# Design review: a nanobody against a Rhodobacterales lipoprotein

The starting design was a 118-residue nanobody (VHH) that met its target, a Rhodobacterales lipoprotein or one domain of it, through CDR3. All structures and binding changes described here are computational predictions, not experimental observations.

Target sequence: MILRIALACTLVATPLMATEWRLKEGDRPLNSSELEALAGRTLTFYDDGRSTYSAGGSFSYTYSPANGGGTAFGTYHIAEDGSICTRFRNGLGRCDLYVLNGTRMLLITETGERYPVRPE

Starting nanobody: EVQLQESGGGLVQAGGSLRLSCAASGSISDIDSMGWYRQAPGKQREVVAVINSRGRAKYVDSVKGRFTISRDNAKNTVYLQMNSLKPEDTAVYYCNVKGKGPFGRQEWGKGTLVTVSS

This is the structural model for those sequences.
Amino acid sequence: MILRIALACTLVATPLMATEWRLKEGDRPLNSSELEALAGRTLTFYDDGRSTYSAGGSFSYTYSPANGGGTAFGTYHIAEDGSICTRFRNGLGRCDLYVLNGTRMLLITETGERYPVRPE
Amino acid sequence: EVQLQESGGGLVQAGGSLRLSCAASGSISDIDSMGWYRQAPGKQREVVAVINSRGRAKYVDSVKGRFTISRDNAKNTVYLQMNSLKPEDTAVYYCNVKGKGPFGRQEWGKGTLVTVSS
């Protein structure tokens, strides 16, 4: 039996892995324990979209009604550079960096967009 | 549901120009940004240019000064004017739209081939 992980591991469609993160003054990437603590949490962004991280590596993103509603499902892992890499069921993936700036948590995308998380 | 239709690709000599177009149709709600990506044989897909709904554009360094992205919000259409084309610009060019938010829904076109001959 030939195991064909079409290993397409979908890196072709994934974000560029060598991306330099566009940090601003005061940004501190989450450390390992803070990243592990995302498991079991739902983070709400200011557009009311929600990211949900599960201990088993499942991920979902629920869109606000204003953005069409619905939920996208996938998986996540913590990458070596401390980013969170997600892969959705359609094979598309990306990595994002969570930082704290003071007490504010925010997500930075590979293209430098910044999305604050609402306080809990 | 959004459908994307690209056009304008083809074969052109180095130094020449092409204009790509991509029209978005279907259930269009809250498209935030539109853009062009490209993938050369054996390489990863890379961003070329992105433009938001207010007209702010960003470009990869290798195309700055040569490529211009623009959009017509009334037609939900994005354009890429490619001037001073080089053989290294040869790739399949993909249209992309993205909704609002950190994980805004993305839709991709089927791609249009641009071949730049020496």

Residues are numbered sequentially along each chain, not by an antibody scheme. Binder Pro102 lay against the target's Phe45, Tyr61 and Tyr115, with a backbone hydrogen bond to Arg94. Binder Phe103 rested among the target's Phe59, Tyr61, Phe88 and Arg94, and its backbone bonded to Tyr63. Binder Arg105 leaned on that same loop tyrosine and hydrogen-bonded to the target backbone at Asn67 and Gly69.

Each round mutated the best design so far, called the parent. Mutations always refer to the binder.

## Round 1: Gly101→Lys

Gly101→Lys was expected to reduce affinity sharply. The CDR3 glycine had only grazed the target's Asp47 and Tyr115, and with lysine the model could not place the binder reliably. A nearby acid might seem to invite a positive charge, but this position may need glycine's small size or backbone freedom.

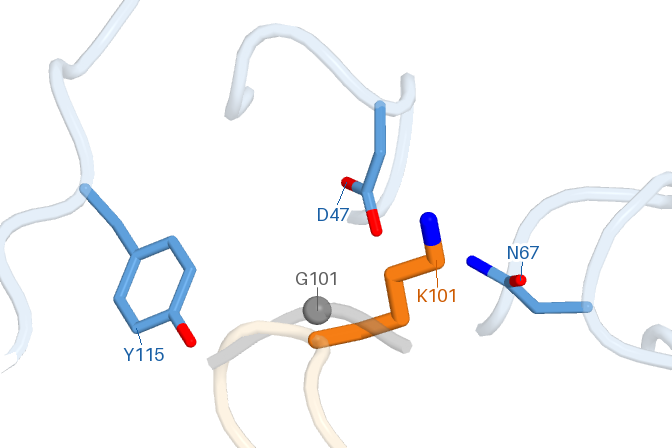
Gly101→Lys near target Asp47, Asn67 and Tyr115, with the old side chain gray, the new one orange and target residues blue. Only one of the repeated predictions is pictured each time, with dashes for its possible hydrogen bonds; the discussion ignores those that don't recur across predictions.

## Round 2: Lys100→Gln

With Lys100→Gln, the modelled interaction got stronger. The CDR3 lysine had brushed the target's Asp47 and Asn67, whereas glutamine settled against Asp47. Binder Ser29, in CDR1, also gained contact with target Asn67. The lysine had formed no steady salt bridge, so a shorter, neutral side chain may have fitted better at little cost. This design became the parent.

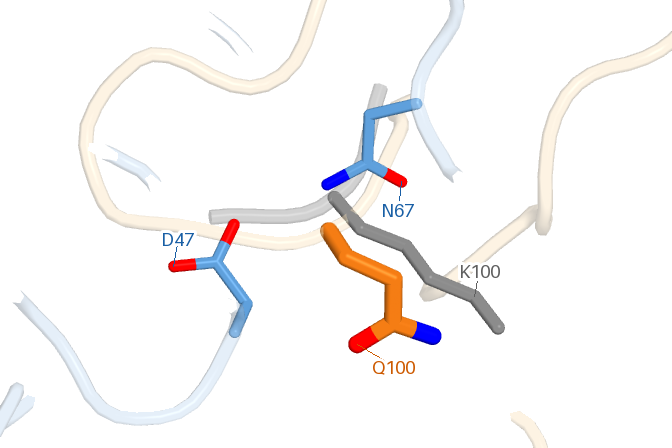
Lys100→Gln beside target Asp47 and Asn67.

## Round 3: Ser29→Gly/Pro102→Arg/Phe103→Leu

Predicted affinity fell steeply with Ser29→Gly/Pro102→Arg/Phe103→Leu, and no dependable complex emerged. The mutations removed the serine touching target Asn67, put a positive charge near target Arg94, and took away the ring that sat among Phe59, Tyr61 and Phe88. Any of these could have contributed.

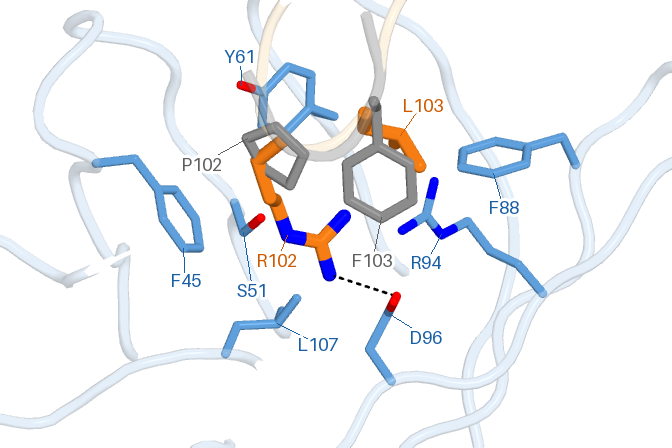
Pro102→Arg and Phe103→Leu with target Phe45, Tyr61, Phe88 and Arg94.

## Round 4: Arg105→Tyr

Arg105→Tyr made the modelled interaction much weaker, leaving the binding mode uncertain. Arginine had lain along target Tyr63 while donating hydrogen bonds to the backbone of Asn67 and Gly69. In this parent's pose, a rigid ring with one hydroxyl probably could not replace those bonds.

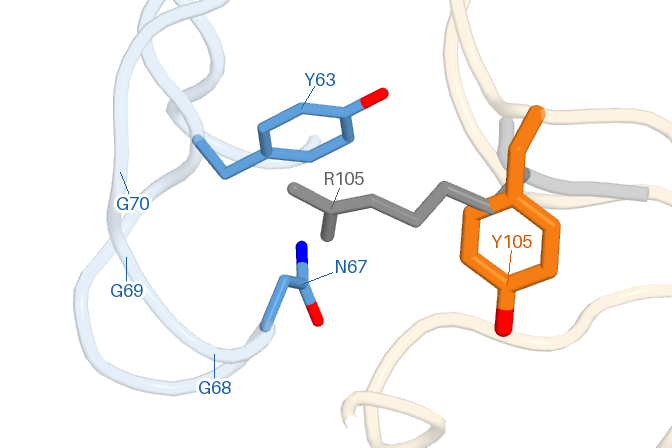
Arg105→Tyr beside target Tyr63, Asn67 and Gly69.

## Round 5: Gln100→Lys/Pro102→Ile/Gly104→Phe

A large loss of affinity was predicted for Gln100→Lys/Pro102→Ile/Gly104→Phe. It gave up the glutamine against target Asp47, replaced the proline among the target's aromatic rings, and added bulk at a CDR3 glycine with no stable contact. The model found no convincing arrangement, and the three effects could not be separated.

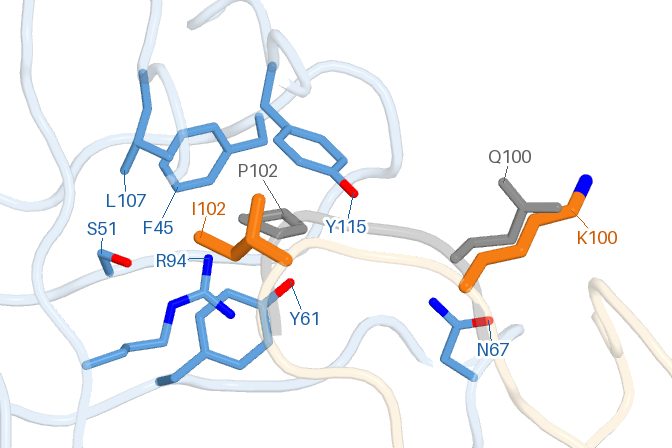
Pro102→Ile and Gln100→Lys with target Phe45, Tyr61, Asn67 and Tyr115.

## Round 6: Ser29→Leu/Gly101→Ser/Phe103→Leu

Ser29→Leu/Gly101→Ser/Phe103→Leu was expected to reduce affinity greatly. In the parent, Ser29 met target Asn67, Gly101 skimmed Asp47, Tyr61 and Tyr115, and Phe103 occupied the aromatic patch. The variant could not be positioned with confidence. Leucine lacks phenylalanine's broad, flat face, but it was never tested alone at 103.

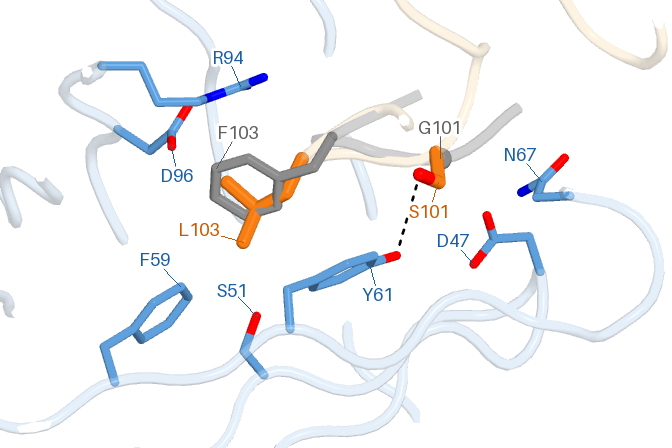
Phe103→Leu and Gly101→Ser near target Asp47, Phe59, Tyr61 and Arg94.

## Round 7: Arg54→Lys

The modelled interaction got weaker with Arg54→Lys. Neither side chain at this CDR2 position made lasting contact with the target, and the charge was unchanged. Binder Ser29 lost its contact with target Asn67, but the contacts did not reveal why.

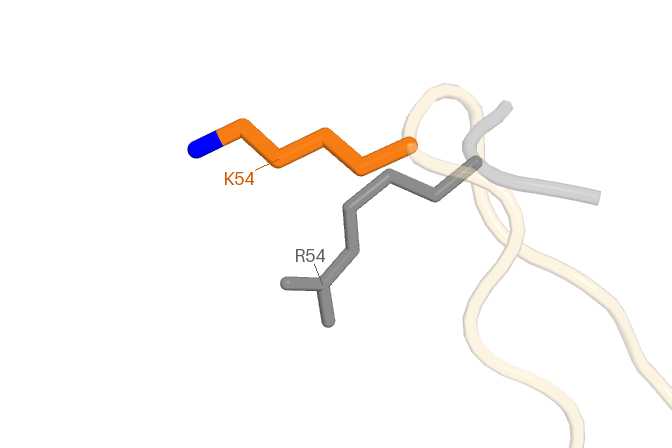
Arg54→Lys, with no target residue close enough to be drawn.

## Round 8: Gly104→Asp

Gly104→Asp brought a steep drop in predicted affinity and left no trustworthy pose. The glycine had no persistent target contact, so no lost bond explained the result. With this parent's neighbouring residues and pose, the loop may have accommodated an added, charged side chain poorly.

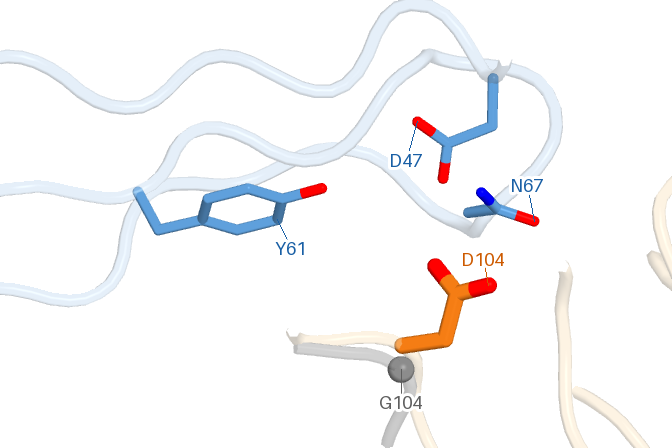
Gly104→Asp near target Asp47, Tyr61 and Asn67.

## Round 9: Arg56→Ser/Gln100→Lys/Pro102→Val

Arg56→Ser/Gln100→Lys/Pro102→Val was expected to reduce affinity. CDR2 position 56 stayed off the target. Lysine again only brushed target Asp47 and Asn67, and binder Ser29 let go of Asn67. Valine kept proline's contacts with target Phe45, Tyr61, Tyr115 and Arg94, and also reached Leu107. A compact hydrophobic residue could evidently fit at 102, although its own effect was hidden by the other mutations.

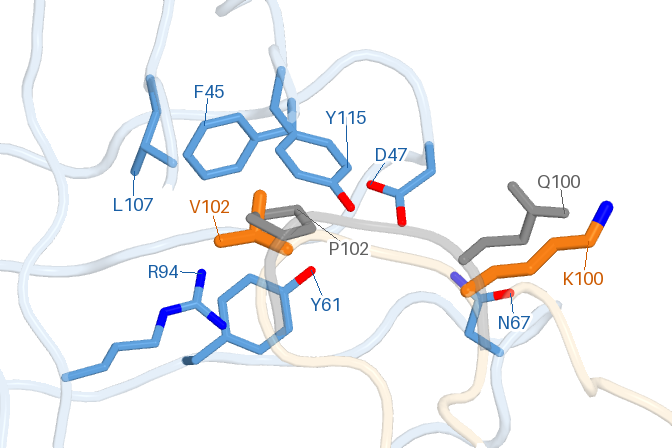
Pro102→Val and Gln100→Lys with target Phe45, Asp47, Tyr61, Leu107 and Tyr115.

## Round 10: Ser29→Thr/Phe103→Tyr/Arg105→Pro

For Ser29→Thr/Phe103→Tyr/Arg105→Pro, the modelled interaction was weaker. Thr29 left target Asn67 and just reached Ala66. Tyr103 kept the ring contacts with target Phe59, Tyr61, Phe88 and Arg94, but lost the backbone bond to Tyr63. Pro105 rested on target Tyr63 and Asn67 without arginine's hydrogen bonds. Binder Gln100 gained a backbone bond to Asn67, which apparently did not make up for the combined losses.

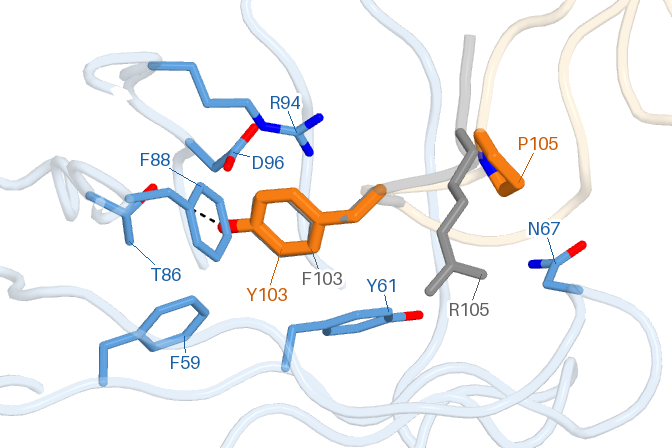
Phe103→Tyr and Arg105→Pro with target Phe59, Tyr61, Asn67, Phe88 and Arg94.

## Round 11: Pro102→Leu

Pro102→Leu was predicted to weaken binding severely, and the model no longer settled on a pose. Proline had nestled against target Phe45, Tyr61 and Tyr115. Leucine is also hydrophobic, but it reaches farther and does not restrain the backbone, suggesting that shape mattered here.

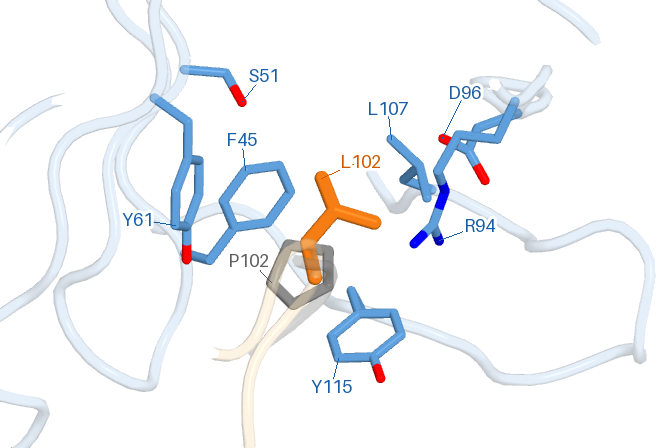
Pro102→Leu among target Phe45, Tyr61, Arg94 and Tyr115.

## Round 12: Pro102→Gln

The modelled interaction also got far weaker with Pro102→Gln, which yielded no reliable complex. A flexible polar amide was probably a poor match for the target aromatic rings that had surrounded the proline.

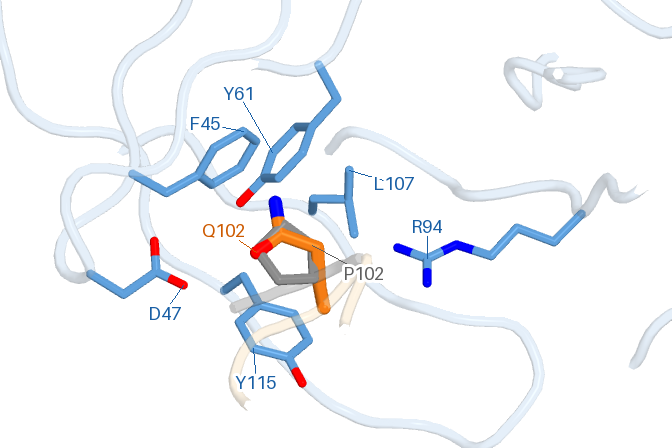
Pro102→Gln among target Phe45, Tyr61, Arg94 and Tyr115.

## Round 13: Phe103→Arg

Phe103→Arg was expected to reduce affinity by a wide margin, and the binder's placement became uncertain. The mutation removed the ring lying against target Phe59, Tyr61 and Phe88. A positive charge likely suited this largely hydrophobic patch badly, especially beside target Arg94.

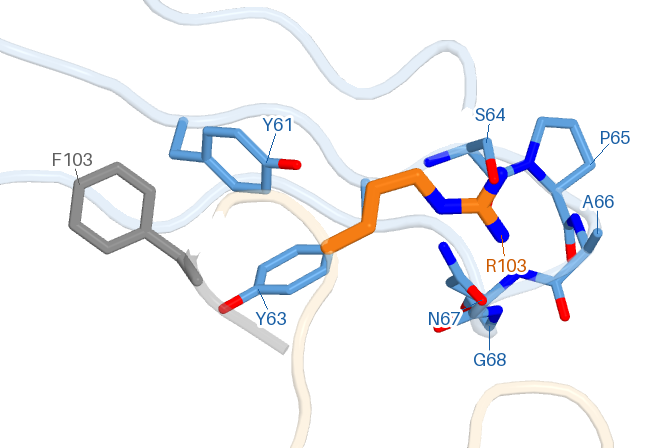
Phe103→Arg, with the variant laid onto the parent's pose, near target Tyr61, Tyr63 and Asn67.

## Round 14: Lys98→Leu

With Lys98→Leu, predicted affinity dropped heavily. The lysine, at the base of CDR3, had hydrogen-bonded to target Tyr115, which a leucine side chain cannot do. No credible pose remained, suggesting that this polar link helped hold the loop in place.

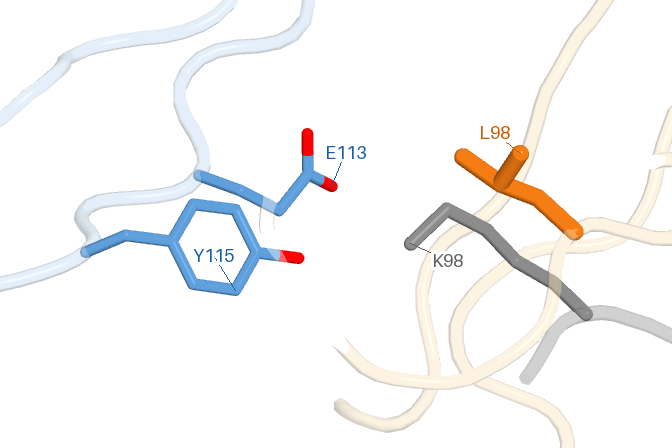
Lys98→Leu beside target Glu113 and Tyr115.

## Round 15: Pro102→Trp

Pro102→Trp left the modelled interaction much weaker, with no well-defined complex. Aromatic neighbours might seem to favor an indole, but the space proline filled against target Phe45, Tyr61 and Tyr115 was probably too small for it.

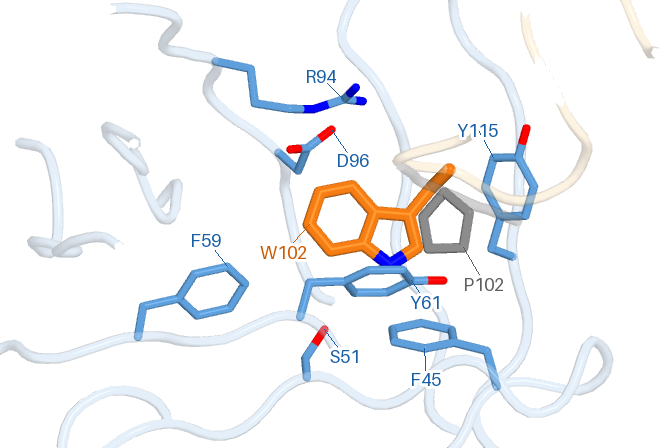
Pro102→Trp among target Phe45, Tyr61, Arg94 and Tyr115.

## Round 16: Arg105→Val

Arg105→Val was expected to reduce affinity substantially. Valine had neither arginine's reach along target Tyr63 nor its donors for the backbone of Asn67 and Gly69, and the model could not dock it dependably. Those bonds seemed useful in this pose, though the proline variant in round 10 had stayed in place without them.

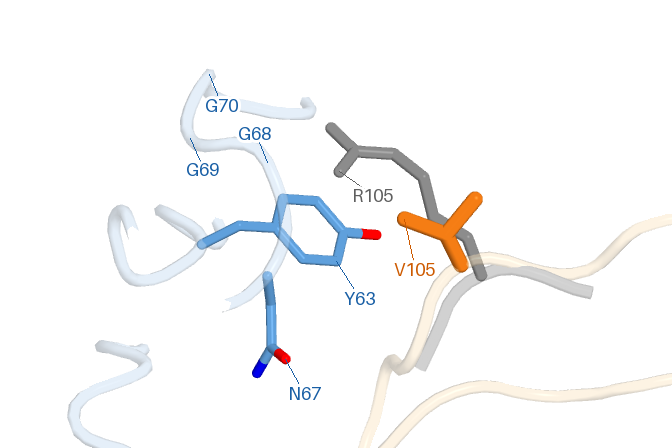
Arg105→Val beside target Tyr63, Asn67 and Gly69.

## Round 17: Tyr59→Asn/Gly104→Asp/Gln106→Lys

Tyr59→Asn/Gly104→Asp/Gln106→Lys was expected to enhance affinity. None of the three original residues had held a steady target contact. Now the pose shifted, and Asn59 in CDR2 made a backbone hydrogen bond to target Arg22. In CDR3, Asp104 lightly touched target Tyr63, while Lys106 lay against it and paired backbone to backbone with Asn67.

The binder's framework joined in: Gln44 met target Arg87, and Arg45 contacted Leu92 and bonded backbone to backbone with Gly91. In exchange, binder Ser29 left Asn67, Pro102 left Tyr61, and Phe103 lost its bond to Tyr63.

The broader interface plausibly explained the gain, but no single mutation could be credited. Asp104, so costly alone in round 8, was tolerated in this company. All three mutations passed into the new parent.

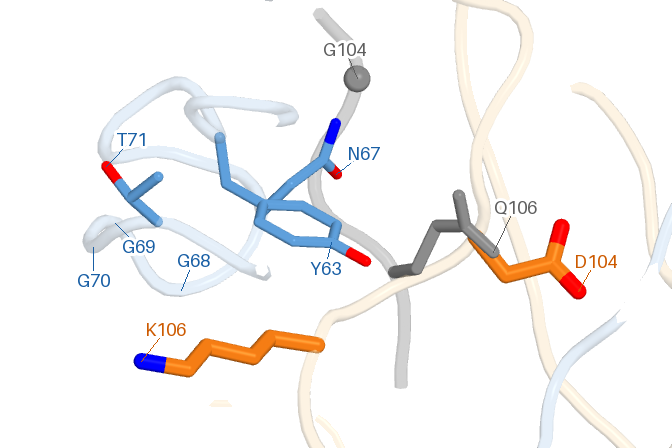
Gln106→Lys and Gly104→Asp, with the old binder laid onto the new pose, near target Tyr63, Asn67 and Gly69.

## Round 18: Arg105→Tyr

Arg105→Tyr made the modelled interaction much stronger. In the shifted pose, arginine had merely skimmed target Tyr63 and Asn67. Tyrosine instead lay against target Leu92 and hydrogen-bonded to Arg94. Binder Tyr37 also reached Leu92, and Phe103 gained target Phe45 and recovered its backbone bond to Tyr63. Binder Lys98 lost a salt bridge with Glu113 and its packing against Tyr115, and Lys106 left Tyr63.

The same mutation had been strongly unfavorable in round 4. The likely difference was that arginine now had little to lose, and tyrosine could reach a surface that suited both its ring and its hydroxyl. The mutation was kept.

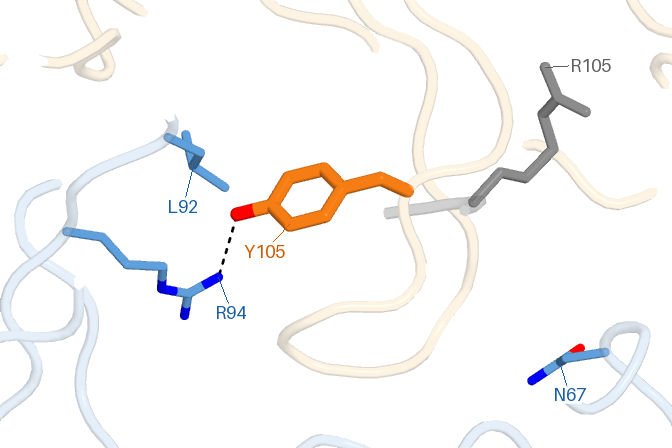
Arg105→Tyr with target Asn67, Leu92 and Arg94.

## The final design

The round 18 design was the best overall, with a confidently modelled interface and much higher predicted affinity than the start. It carried Tyr59→Asn/Lys100→Gln/Gly104→Asp/Arg105→Tyr/Gln106→Lys.

Final nanobody: EVQLQESGGGLVQAGGSLRLSCAASGSISDIDSMGWYRQAPGKQREVVAVINSRGRAKNVDSVKGRFTISRDNAKNTVYLQMNSLKPEDTAVYYCNVKGQGPFDYKEWGKGTLVTVSS

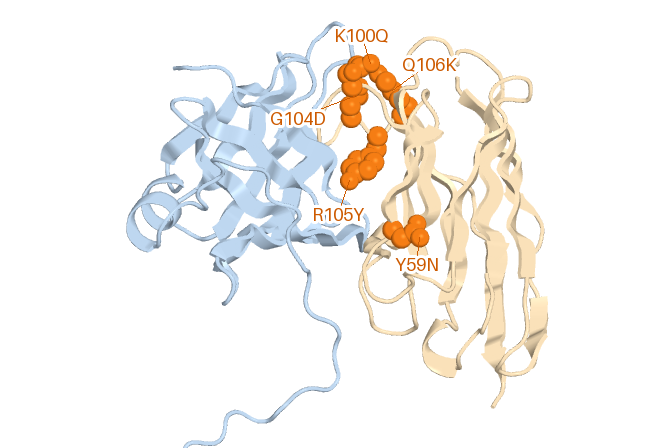
The final complex, with the target pale blue, the binder pale orange and side chains that differ from the start as orange spheres.

## What the target wants from a binder

The predictions favored a compact residue followed by an aromatic one at the CDR3 tip. Binder Pro102 sat against target Phe45 and Tyr115, while Phe103 spread across Phe45, Phe59, Tyr61, Phe88, Arg94 and Leu107. Beside them, the predictions favored glycine at binder position 101, whose backbone bonded to target Asp47, and lysine at 98 for its hydrogen bond to Tyr115. Glutamine was preferred to lysine at 100, though that was shown only in the earlier pose.

In the final pose, target Leu92 offered another hydrophobic anchor, met by binder Tyr37, Arg45, Tyr105 and Trp108. Binder Val47, Val50 and Lys58 covered target Thr111. Polar groups secured the edges: binder Asp104 and Lys106 bonded to target Asn67, and binder Asn59 and Asp61 engaged Arg22. Like charges remained close, with binder Asp104 near target Asp47 and binder Asp61 near target Glu20.

The predictions argued against lysine at binder position 101, long or bulky side chains at 102, a positive charge at 103 and loss of the donor at 98. Preferences at 104 and 105 depended on context. Position 105 favored arginine while it could bond to the target's Asn67 loop, and tyrosine once Leu92 and Arg94 were within reach, so a rejected mutation can merit another test after the pose shifts.